Mutations in a minibinder against an Oryza NAC domain-containing protein

The target was a NAC domain-containing protein from Oryza, or possibly one domain of it.

Target sequence: MLFFPRPIPKDLITFYLPRLIAGKPTKDTEKFVCRADVYGSEPSDLAGKFAPVPRCEKGGRLFFTSCKRHKGSSTRKERTAGDGTWVRQNSKGVKNKAGVKVGETQNFRFKKDGSYTDWLMEEHHCCRQQAVAGDEEPVICRMYVSPRAPPDSAARQESAAFVQQKPAPQVSEPPCDKKKRDDVAEEAPAAA

Starting minibinder sequence: SKILKKILDIILNSYYKMIKSVLENTGDIEKVKSLMEDIMDIGYIYGKKNEKLFFKYFDKIAKVLDDYGLSWPEILALGEDEQ

Predicted structure:
């Protein structure tokens, strides 16, 4: 298997995102970019359901998702997720090689119970998509643990706790109806 | 080990120079892809304990590709139907 270089923001915005929007992702994109409602659950829950990109610098998970548009020129600085909130730390413009701004990367840190966690997120926006009217904007997110996190950080443990999906059940072995709903132990997130 | 990192640096630098040379002399993009895939395969075995070294050369290669109007994902996607 390949040791995959982490895609830079320019490539996410100008190569990967347009292909995902058009329904024409490359083979590698399908292996590494997951579809999920990034704002529908906490980073610990997402980390339990989705594998990190294998052999990627600093690790992390890539998601193709939608975020709510903000009316006017102002951009929302907070994204609620579960019982916590992604809080924007900064934003950086992204230019193509001709020097033209093609988008921006907004950087977030997850806050829960009044404290910042070591979960970070890059939210990559394309200028063309930011200019489109509508309720939601397609984006690519990279969710990862801060490289400055201590080795025993909860976020590192949560990121490492990925649980592979249960193998497909055998047709000849139907579980009991209650056992067939082995939901929270293997597939569905545990009840909070 | 110190010896292993030195050997890897020599190997990776050789791949980097080969990629530069192919771009400069022939422009054979499929050969560039093959060389890039070789580096990524070597990184599969040795990259976890030598991440800084591998990403140093990934960055150097990305800059050379950019000089020729190319990018990592464009090269890796060669031969796919992209519309």

All structures and effects on binding were computed, not measured, and are best read as plausible estimates.

The first mutant, Phe58Leu, altered a residue in binder helix 3 that rested against target Phe3 and Pro5. Predicted affinity decreased, and the starting sequence remained the working design. The mutant could not be placed reliably on the target, so the cause could not be traced to a particular contact.

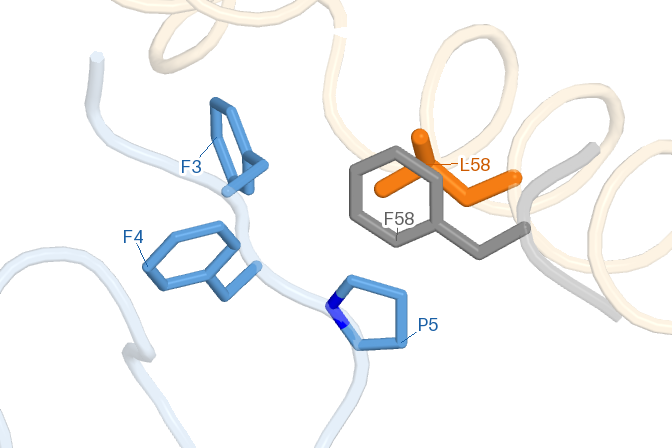
Phe58Leu with target Phe3, Phe4 and Pro5, showing the old side chain in gray, the new one in orange and target residues in blue. Dashes in these pictures mark polar contacts in a single prediction; only those that persist from model to model count as bonds in the text.

Pro73Lys replaced a proline in binder helix 4 that lay against target Asp11, Phe15 and Tyr16. The predicted effect was negative, and no dependable binding arrangement emerged. A long, charged lysine may have suited the two aromatic side chains less well than the compact proline ring, even with an aspartate nearby.

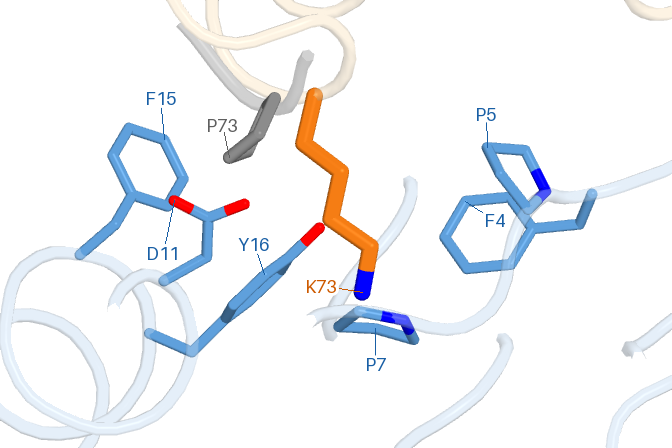
Pro73Lys, superimposed on the earlier design's pose, with target residues including Asp11, Phe15 and Tyr16.

Glu80Trp changed a binder loop residue that contacted target Thr26 and Lys27 and hydrogen-bonded to the Lys27 backbone. This mutation lowered predicted affinity. The mutant's position on the target was uncertain, but a bulky indole would probably have been unable to reproduce the carboxylate's hydrogen bond.

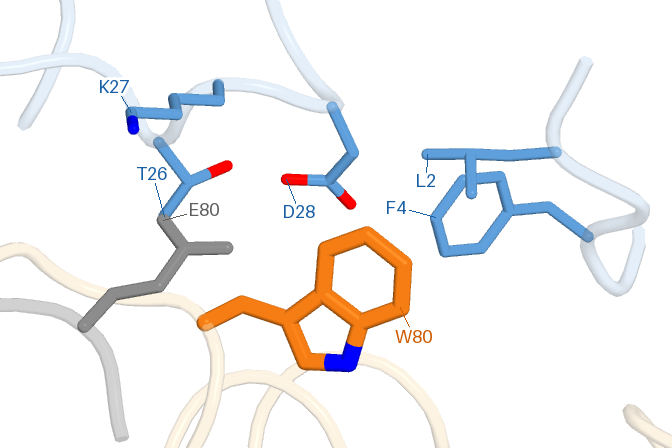
Glu80Trp and target residues including Thr26, Lys27 and Asp28.

Glu51Gln removed the charge from a residue in binder helix 3 that only grazed target Phe3. The effect on predicted binding was negative. No trustworthy model of the complex resulted, and the glutamate's marginal contact did not explain the decrease.

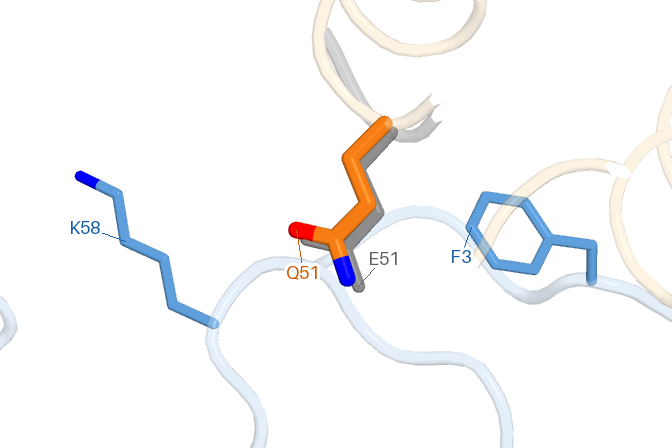
Glu51Gln, overlaid on the earlier design's pose, with target Phe3 and Lys58.

Phe58Tyr added a hydroxyl to the binder ring that sat against target Phe3 and Pro5. Predicted affinity decreased relative to the starting sequence, which was still the working design. The binding geometry was again unresolved, leaving the reason unclear, but keeping an aromatic ring was not sufficient in this background.

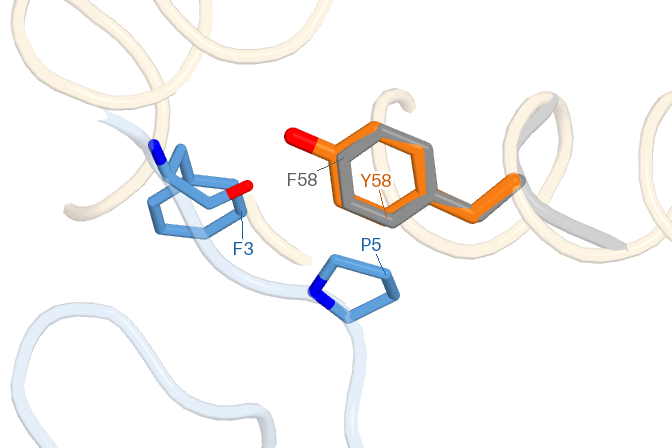
Phe58Tyr, placed on the earlier design's pose, beside target Phe3 and Pro5.

In binder helix 2, Glu37Leu replaced a glutamate that made only glancing contact with target Leu2. Predicted affinity increased, and this mutant became the working design. The new leucine touched Leu2 just as lightly, so direct contacts did not account for the gain. Removing a charge near the target's hydrophobic N-terminal residues, or stabilizing the helix, may have helped.

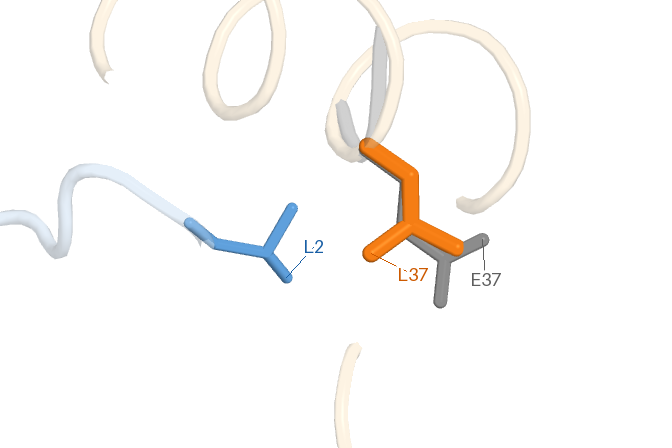
Glu37Leu beside target Leu2, with the old binder superimposed on the new pose.

Tyr44Gln exchanged a tyrosine in binder helix 2 that contacted target Met1, Leu2 and Arg55 in the working design. Predicted affinity was essentially unchanged, and the mutation was not kept. Glutamine still reached Met1 and Leu2 but not Arg55. Binder Met40 lost its contact with target Leu2 and its backbone hydrogen bond to target Phe3, while binder Glu80 no longer lay near the like-charged target Asp28. These changes may have offset one another, and the aromatic ring appeared dispensable.

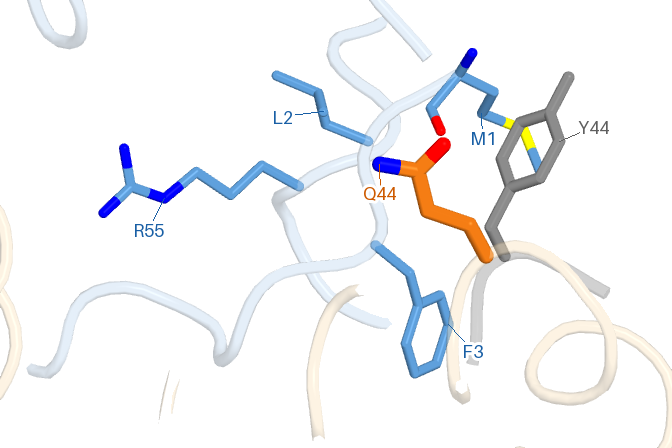
Tyr44Gln with target Met1, Leu2, Phe3 and Arg55.

Phe58Glu put an acidic side chain in place of the binder ring that met target Phe3 and Pro5. The predicted effect was roughly neutral, and the working design retained phenylalanine. The glutamate formed a salt bridge with target Arg55, which may have compensated for losing both the ring's packing and the backbone hydrogen bond between binder Met40 and target Phe3. Neither leucine nor tyrosine could have formed that bridge, although they were tested before Glu37Leu and were not strictly comparable.

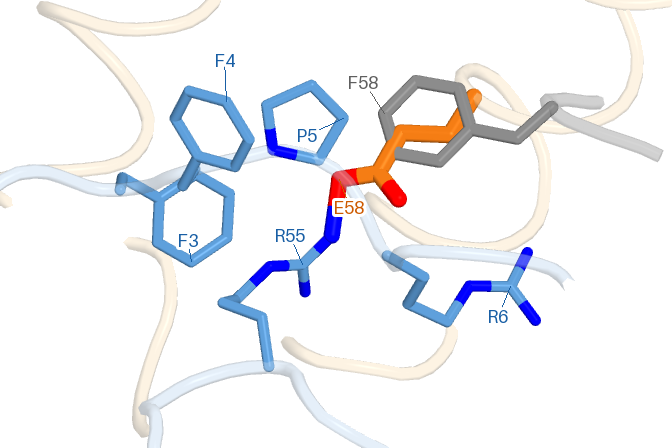
Phe58Glu with target Phe3, Phe4, Pro5, Arg6 and Arg55.

Trp72Tyr reduced the size of an aromatic residue in binder helix 4 that leaned on target Pro5. It made little difference to predicted affinity and was not carried forward. Tyrosine kept the contact, suggesting that either ring system offered the proline an adequate packing surface.

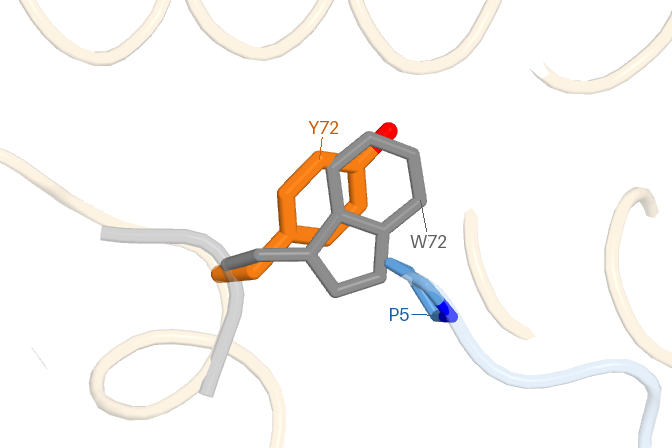
Trp72Tyr next to target Pro5.

Tyr44Met introduced a flexible, nonpolar side chain where the binder tyrosine had touched target Met1, Leu2 and Arg55. Predicted affinity stayed about level, and the working design was unaltered. Methionine contacted only Met1. Together with the glutamine mutant, this suggested that the tyrosine's wider reach contributed little.

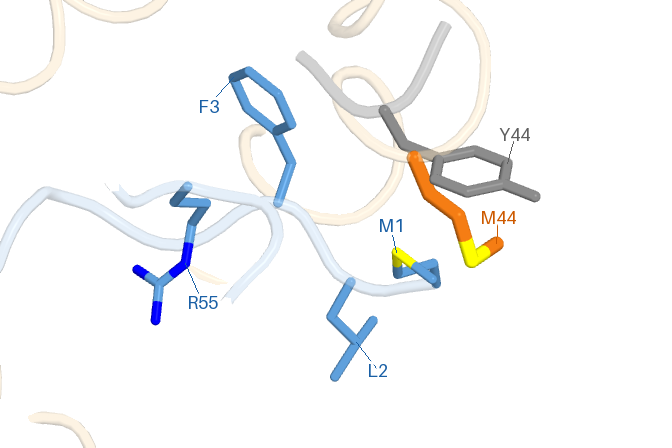
Tyr44Met with target Met1, Leu2, Phe3 and Arg55.

Phe55Asp placed a short, acidic residue in binder helix 3, where phenylalanine had contacted target Phe3, Pro5 and Glu57. The predicted effect was strongly positive, and the mutation joined Glu37Leu in the working design. Asp55 formed salt bridges with target Arg6 and Arg55, and binder Glu51, one helical turn away, now paired with both arginines as well. The close approach of binder Glu80 to target Asp28 also disappeared. The gain probably came from matching an acidic patch on the binder to a basic patch on the target, which phenylalanine could not do.

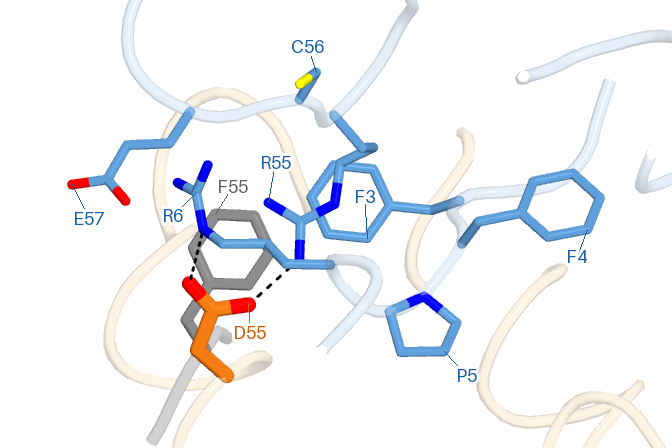
Phe55Asp with target residues including Phe3, Pro5, Arg6, Arg55 and Glu57.

Ala77Ile enlarged a residue in binder helix 4 that sat against target Phe15. Predicted affinity decreased, so alanine was retained. Isoleucine still touched Phe15, and binder Asp59 gained a salt bridge to target Arg6. However, the bridges from binder Glu51 to target Arg6 and from binder Asp81 to target Arg19 were lost, as was the hydrogen bond from binder Glu80 to the target Lys27 backbone. The branched side chain may have shifted the binder enough to disturb these polar contacts.

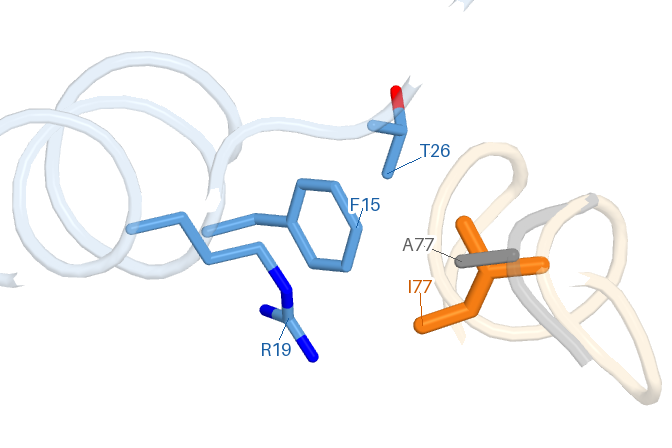
Ala77Ile with target Phe15, Arg19 and Thr26.

Gly47Leu added a side chain in binder helix 2, where glycine had just brushed target Phe3. A large decrease in predicted affinity followed, and the mutation was dropped. Leucine contacted target Arg55, and binder Asp66 gained a backbone hydrogen bond to target Lys97. Against this, the binder lost the Met40 backbone hydrogen bond to target Phe3, the Tyr44 contact with target Met1 and the Glu51 bridge to target Arg6. Glycine probably left room for the target's N-terminal segment to lie close to the helix.

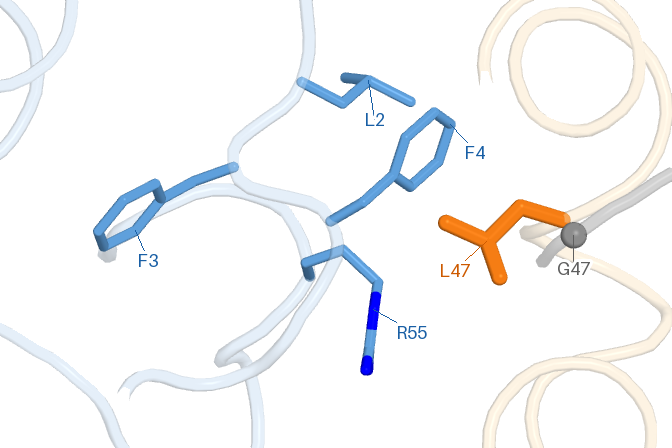
Gly47Leu with target Leu2, Phe3, Phe4 and Arg55.

Lys48Trp changed the neighboring binder residue, which also made only slight contact with target Phe3. The predicted effect was positive, and the mutation was added to the working design. Tryptophan lay against target Phe3, Pro54 and Arg55. Its broad ring likely supplied packing that lysine lacked, and removing a positive charge near Arg55 may also have helped.

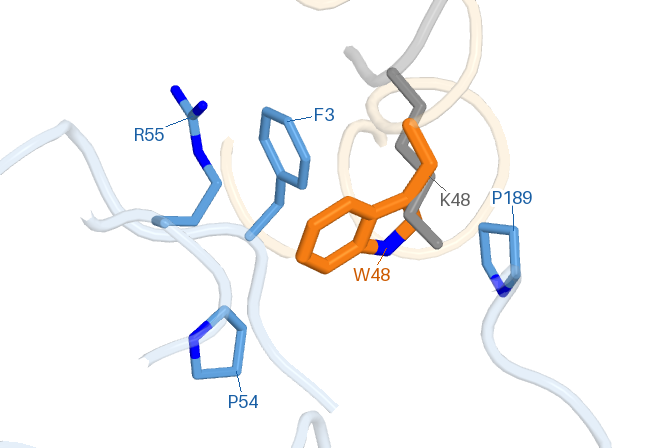
Lys48Trp with target residues including Phe3, Pro54 and Arg55.

Pro73Ile substituted a branched, hydrophobic residue for the binder proline that nestled against target Asp11, Phe15 and Tyr16. Predicted affinity decreased sharply, and proline was kept. Isoleucine touched the same residues, so the contacts alone did not explain the result. Since lysine had also been unfavorable, proline's compact shape or its restraint on the backbone may have mattered more than hydrophobicity.

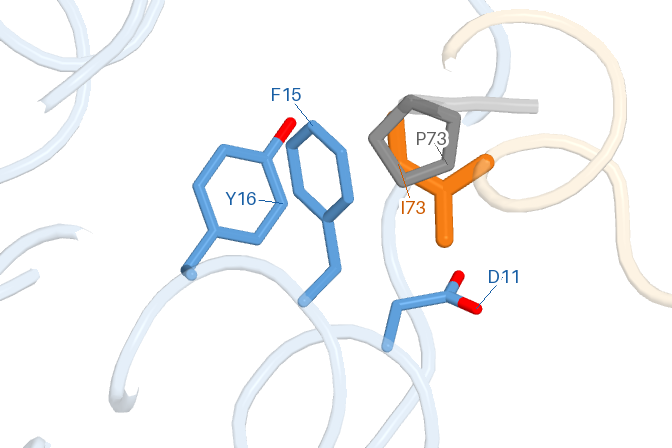
Pro73Ile with target Asp11, Phe15 and Tyr16.

The best design overall was Glu37Leu/Lys48Trp/Phe55Asp. Its predicted affinity was far higher than that of the starting design, and its interface was modelled with confidence.

Final sequence: SKILKKILDIILNSYYKMIKSVLENTGDIEKVKSLMLDIMDIGYIYGWKNEKLFDKYFDKIAKVLDDYGLSWPEILALGEDEQ

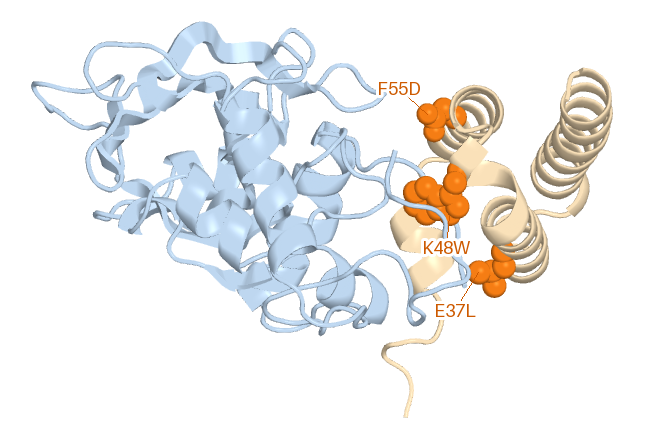
The whole final complex, with the target in pale blue, the binder in pale orange and the side chains that differ from the start as orange spheres.

Taken together, the predictions favored a binder that covered the target's hydrophobic N-terminal segment and offered acidic partners to the nearby arginines. Binder Met40, Phe54 and Phe58 supplied nonpolar packing around target Phe3, with Met40 also hydrogen-bonding to its backbone, and a large aromatic residue at binder position 48 extended this surface to target Pro54 and Arg55. Carboxylates at binder positions 51 and 55 engaged target Arg6 and Arg55, and leucine was preferred to glutamate at position 37. Around target Phe15, the predictions favored the binder's compact Pro73 and Ala77, alongside Glu80 at the target Lys27 backbone. Binder Asp66, Asp67 and Asp81 paired with target Lys10, Lys97 and Arg19, respectively, though none was tested by mutation.

Binder positions 44 and 72 tolerated the replacements tried, and position 58 accepted glutamate, whereas leucine and tyrosine there were unfavorable in the starting background. The predictions argued against neutralizing Glu51, replacing Glu80 with a bulky aromatic residue or enlarging Ala77, and most strongly against adding bulk at Gly47 or replacing Pro73.